Side-chain replacements in a minibinder against a DtxR family repressor

The target was a DtxR family iron (metal) dependent repressor from Bacillota, or possibly one domain of it: MLLGESLEDYLETIMVLSEKGDKVRSIDVAKMMGVSKPSVNKAVNNLKDRGLITQEVYGGITLTESGRKMGAMIFHRHTTITRFLIEVLGVSDDVAEKDACRIEHIISAETFTNIEKMIEEKSSES

The starting design was a minibinder of 63 residues: QVYLELYQLRQEHRRRAAAGEAGSDPELRRRLREARRASPELFRREYGSDAGAFMRELERQAR

The site was a largely helical surface of the target, and the binder laid two helices across it. The first ran past target M15, V16, E19 and F75 toward E97. The second set its arginines against the acidic target residues E87, D93 and E97, then continued along a more hydrophobic stretch around target M70, A72 and M73.

Every structure here came from a model, and every effect on binding was computed from those structures rather than measured. Each round made one or two replacements in the best design so far, which we will call the baseline. Replacements always refer to the binder.

Round one was H13L, in the first helix. Our calculations indicated that it favored complex formation with the target. The histidine had rested against target E97 alone, whereas the leucine reached D93 and D94 as well. Leucine may seem an odd partner for three acids, but their side chains have carbon atoms to pack against, and a better fit there may have helped. Binder R10 also gained a salt bridge to target E97, while binder R33 lost one to D93, so the benefit may have been partly indirect. H13L entered the baseline.

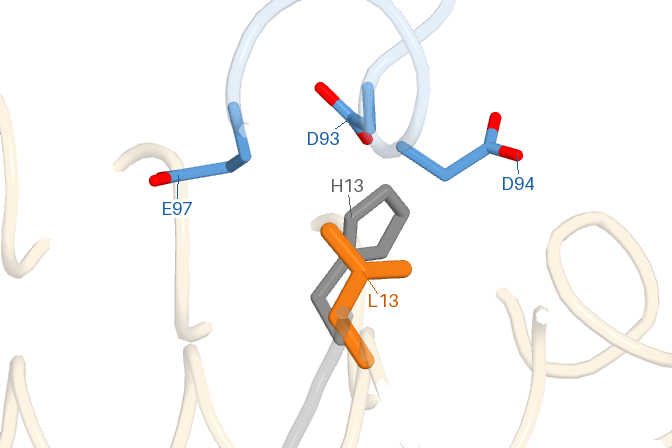
H13L beside target D93, D94 and E97, with the old binder laid onto the new pose, the old side chain in gray, the new one in orange and target residues in blue. Here and below, any dashes link polar atoms that lie close in one sampled model; a bond that most other predictions lack is treated as absent in the text.

Round two was Q1M, at the binder's amino terminus. This variant was predicted to bind the target far worse. The glutamine had made a backbone hydrogen bond with target E19, but with methionine the model could not place the binder with any confidence. That left no reliable new contacts to explain the result, and the baseline kept Q1.

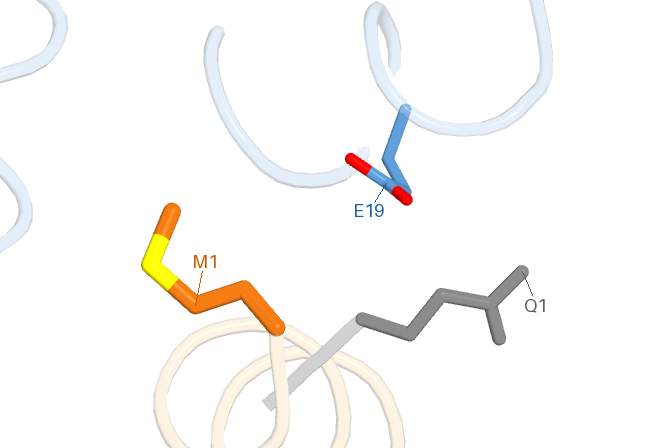
Q1M, shown with target E19.

Round three tried Q11L, in the first helix, and the model output was impaired binding to the target. Neither glutamine nor leucine held a consistent contact with the target. Elsewhere the interface even gained contacts, including the salt bridge from binder R33 to target D93, so the contacts did not account for the decline. The replacement was dropped.

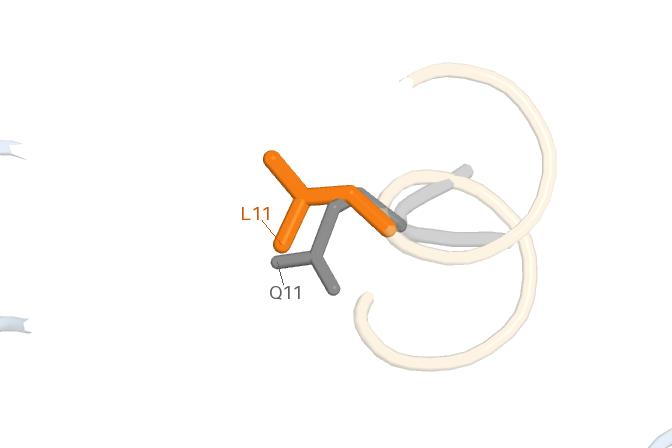
Q11L, with no target residue near enough to be drawn.

In round four, L58A in the second helix rendered the binder less potent in its predicted binding. The leucine had lain against target L2 and M70, and the alanine kept only L2. A single methyl group was probably too short to cover the methionine, and a new contact between binder A51 and target M73 apparently did not make up for it. L58 stayed.

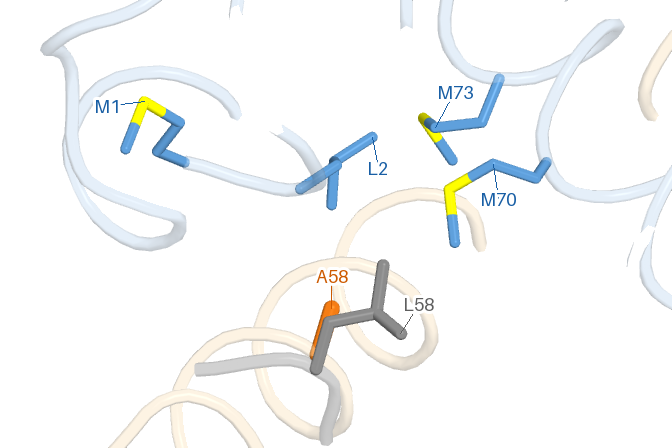
L58A among target M1, L2, M70 and M73.

Round five was R36Y, also in the second helix. Our calculations indicated that it strongly disfavored complex formation. The arginine had done two jobs, packing against target T82 and R83 while forming salt bridges with D93 and E97. Tyrosine kept the packing, added target T79 and made a hydrogen bond to E97, but both of those salt bridges were gone. The likely lesson was that this acidic patch needed a positive charge in this particular place, since a new bridge from binder R14 to target E97 did not rescue the design. The baseline was unchanged.

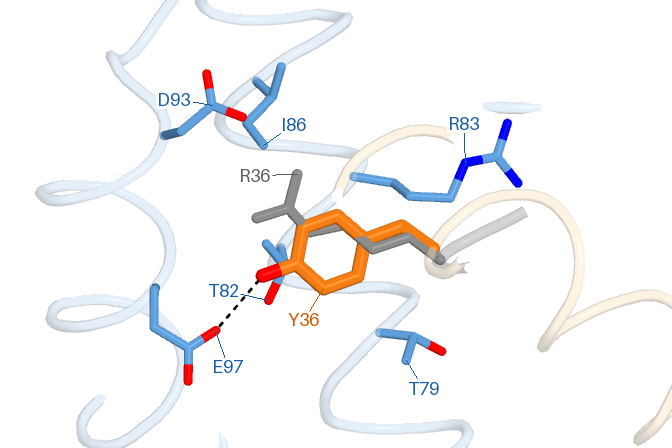
R36Y with target T79, T82, R83, I86, D93 and E97.

Round six made Q61L, near the end of the second helix, and the variant bound worse in the prediction. Glutamine had formed a hydrogen bond to the backbone of target M1. Leucine instead leaned on target M70 and made a backbone hydrogen bond with R50. Meanwhile binder F54 lost M70, and binder E59 lost target A109, so the leucine may have merely rearranged the packing while giving up a polar side chain. It was not kept.

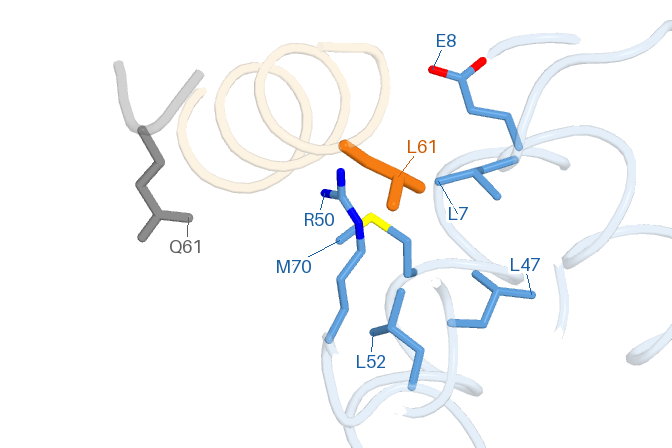
Q61L near target R50, L52 and M70, with the old binder laid onto the new pose.

For round seven, A22K in the loop between the helices, the model reported severely impaired binding. The alanine had sat against target D94. We might expect lysine to pair with that acid, yet it found no lasting partner on the target, and binder L6 lost its contact with target T79. Perhaps this spot suited a small side chain at close range better than a long, flexible one. A nearby opposite charge was no guarantee of a salt bridge, and A22 remained.

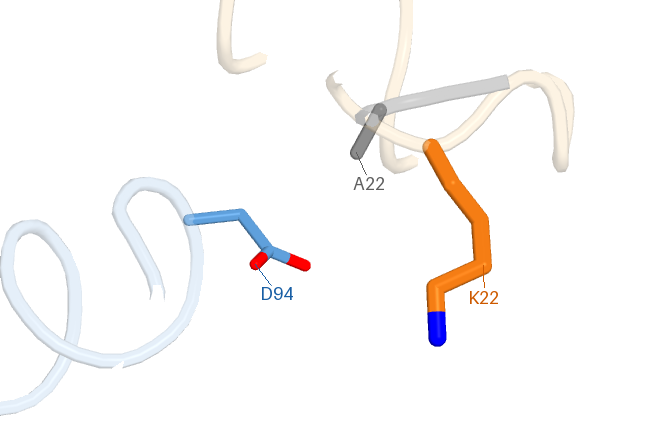
A22K, shown with target D94.

In round eight, M55G in the second helix was predicted to make the binder far less potent. Methionine had spanned target M73, R77, A109 and F112, whereas glycine only grazed A109. The first helix suffered too, with binder Y3 and L4 losing contacts to target E19. Removing the side chain probably left a gap in the interface, and glycine, a poor helix former, may also have loosened the binder. The replacement was discarded.

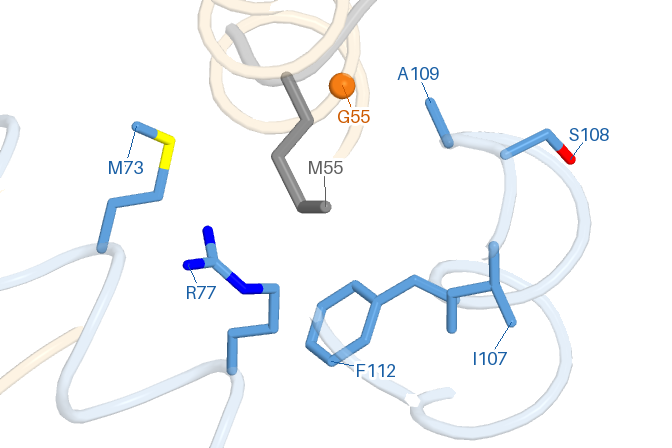
M55G with target M73, R77, A109 and F112.

Round nine combined P40A and M55Q, both in the second helix. By our calculations, the pair favored complex formation. Proline had packed against target H76, while alanine only brushed H76 and R83. At position 55, glutamine gave up target F112, kept M73 and A109, and turned the contact with R77 into a hydrogen bond. Unlike glycine, glutamine has roughly the reach of methionine, and alanine usually suits a helix better than proline. Either change could have helped, but neither was tested alone. Both joined H13L in the baseline.

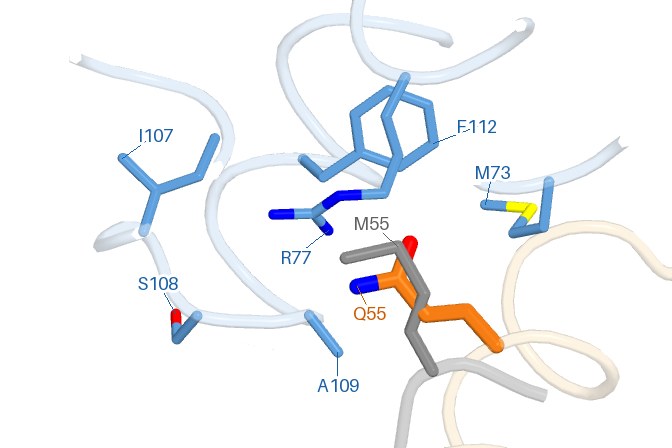
M55Q with target M73, R77, A109 and F112.

Round ten returned to the amino terminus with Q1R, and the variant was expected to bind about equally well. Glutamine by then made only glancing contact with target E19, and arginine did the same. No salt bridge formed, perhaps because a mobile chain end did little to hold the charge in place. The baseline kept its glutamine.

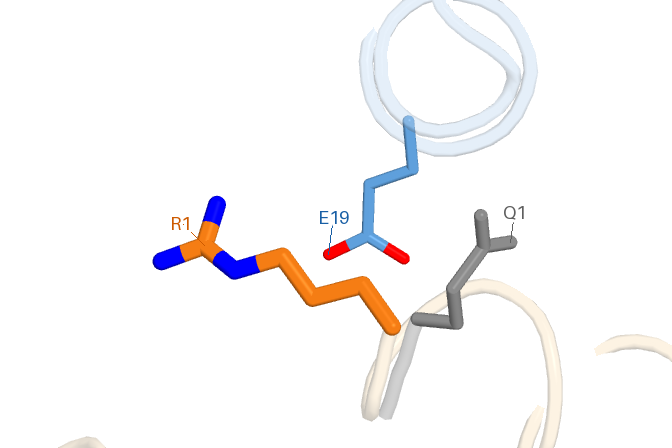
Q1R beside target E19.

Round eleven was L58V, for which the model output was essentially unaltered binding. Leucine had touched target M70 and M73, and valine retained M70. Recall that alanine at this position had lost M70. Although the baselines differed, the comparison suggested that a moderately sized hydrophobic group was enough here. With no clear gain, valine was not adopted.

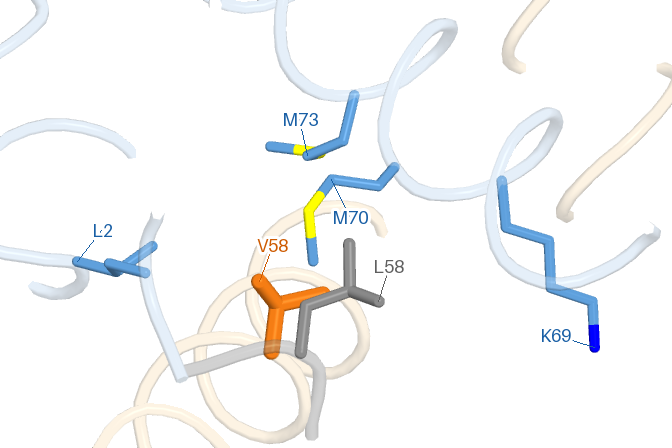
L58V among target L2, K69, M70 and M73.

Round twelve tried Q1M again, and this time it rendered the binder more potent in its computed binding. Where glutamine had hardly reached target E19, methionine lay against both E19 and K20, plausibly along the carbon portions of their side chains. Binder V2 gained a backbone hydrogen bond with E19, binder L6 regained target T79, and binder Q11 bonded to the backbone of target M32. The first helix seemed better seated overall. Only P40A and M55Q distinguished this design from the one in round two, so the effect apparently depended on distant residues, though the uncertain pose in that round limits the comparison. Q1M was carried forward.

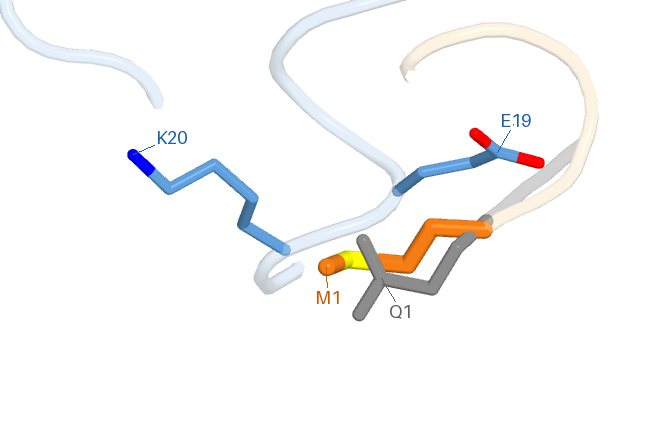
Q1M beside target E19 and K20.

Round thirteen was A51S, in the second helix, and our calculations indicated that it was neutral toward complex formation. Alanine had just skimmed target E116, and serine's hydroxyl made a hydrogen bond to it. Such a bond replaces bonds that both partners could make with water, which may be why it brought no clear benefit. A51 stayed.

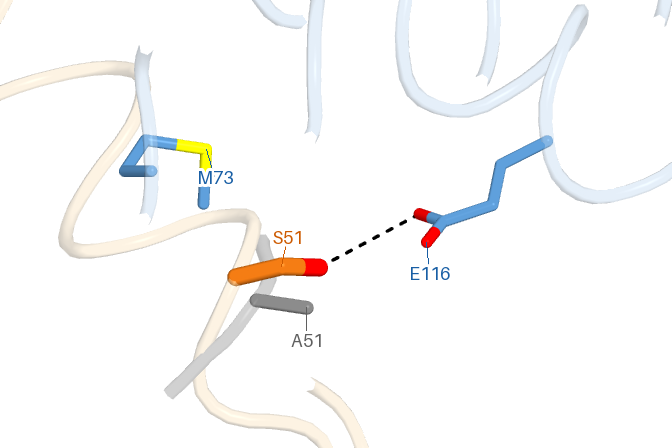
A51S with target M73 and E116.

In round fourteen, the Q61E variant bound about as well as the baseline, according to the model. Glutamine had been hydrogen bonded to target R50, whereas glutamate settled on no target residue, despite a charge that could have complemented the arginine. That particular bond therefore seemed to contribute little. The baseline retained Q61.

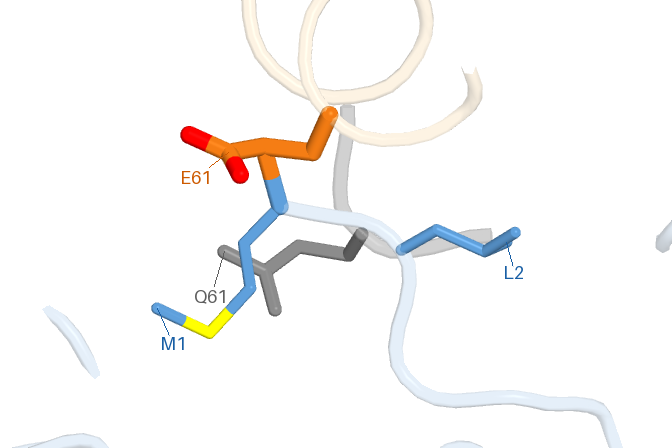
Q61E near target M1 and L2, with the old binder laid onto the new pose.

Round fifteen paired A51S with L58V, and the model returned much the same binding. The faint contact of binder A51 with target E116 disappeared, and this time serine made no hydrogen bond in its place. Position 58 shifted from target I74 to K69 and M70. Two replacements that had each been neutral were neutral together, and neither was kept.

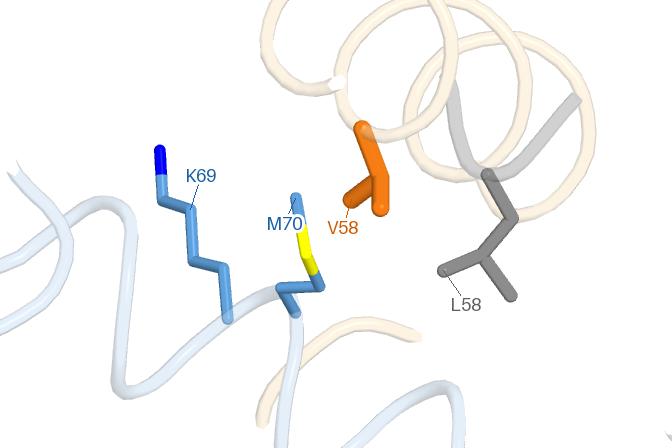
L58V beside target K69 and M70, with the old binder laid onto the new pose.

In round sixteen, Q11M left the binder neither more nor less potent in the prediction. Glutamine's hydrogen bond to the backbone of target M32 gave way to a light touch on the same residue, so that bond also appeared dispensable. Leucine here had done worse on an earlier baseline, and the contacts did not reveal why methionine was tolerated. Q11 remained.

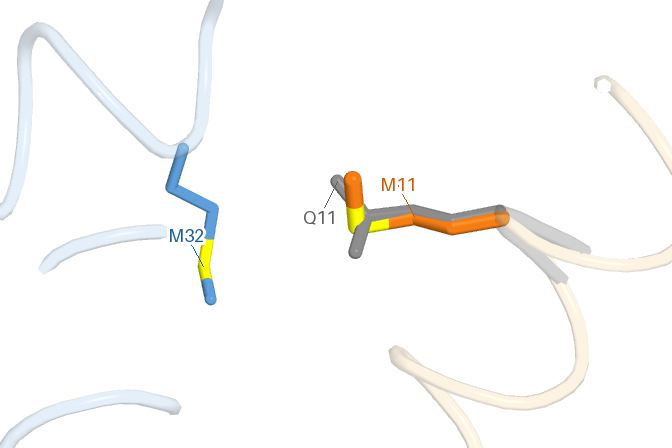
Q11M beside target M32.

Round seventeen combined R36Y and Y47F in the second helix. Our calculations indicated that together they strongly disfavored complex formation. Phenylalanine at 47 preserved the packing against target K69 and A72. Tyrosine at 36 preserved that against target T79, T82 and R83, but again forfeited the salt bridges to D93 and E97. Because R36Y alone had caused a large decline, it was the likelier cause, while the separate effect of Y47F remained unknown. Both were dropped.

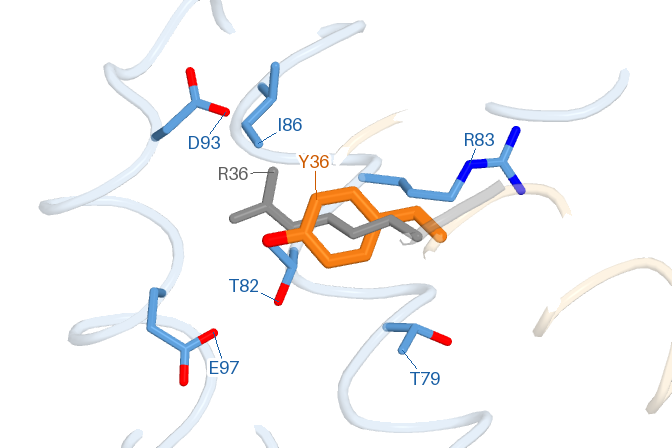
R36Y among target T79, T82, R83, D93 and E97.

Round eighteen was A62V, in the binder's carboxy-terminal tail, and the variant was predicted to bind worse. Alanine had made no regular contact with the target, and valine reached target L52. At the other end of the binder, however, M1 lost target K20, and Y7 and Q11 lost their hydrogen bonds to target T13 and M32. The new contact may have come at the price of shifting the first helix. The baseline kept A62.

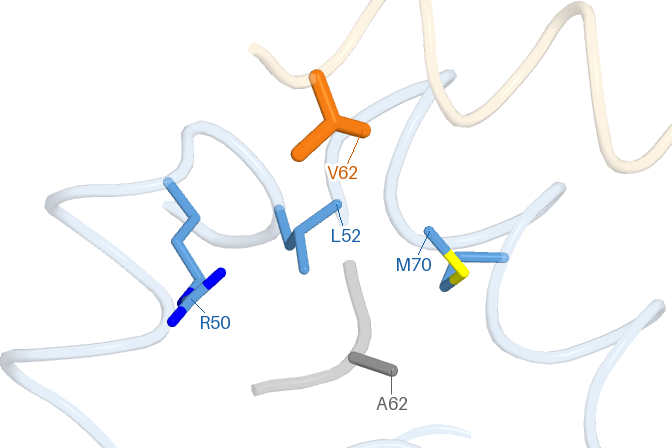
A62V near target R50, L52 and M70, with the old binder laid onto the new pose.

The best design overall was therefore the one from round twelve, carrying Q1M, H13L, P40A and M55Q. Its predicted binding was far better than that of the starting design, and its interface was modelled with confidence. Its sequence was: MVYLELYQLRQELRRRAAAGEAGSDPELRRRLREARRASAELFRREYGSDAGAFQRELERQAR

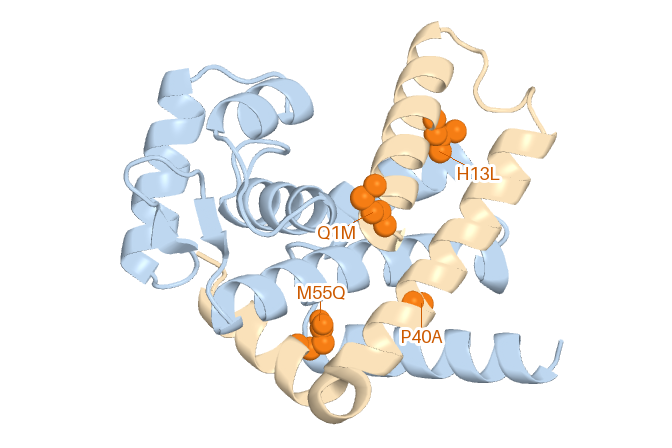
The whole final complex, with the target in pale blue, the binder in pale orange and the side chains that differ from the start as orange spheres.

So what did this target want from a binder? At the acidic patch, the predictions favored arginine at binder position 36, bridging target D93 and E97, with leucine at 13 and a small alanine at 22 packed nearby. Binder R10 and R37 supplied further salt bridges, and binder Y3, Y7, F43 and F54 supplied aromatic packing, although no replacement tested them. Along the second helix, the predictions favored a side chain at 55 long enough to reach target A109, best as glutamine together with alanine at 40, and a hydrophobic residue the size of valine or leucine at 58. Methionine at position 1, against target E19 and K20, was favored only with A40 and Q55 in place.

The changes to avoid, by the same predictions, were tyrosine at 36, glycine at 55 and lysine at 22, followed by alanine at 58, leucine at 11 or 61, and valine at 62. Single hydrogen bonds at binder positions 11, 51 and 61 could come or go with little computed effect, so the predictions favored preserving the central charge pairs and close packing over adding contacts at the edges.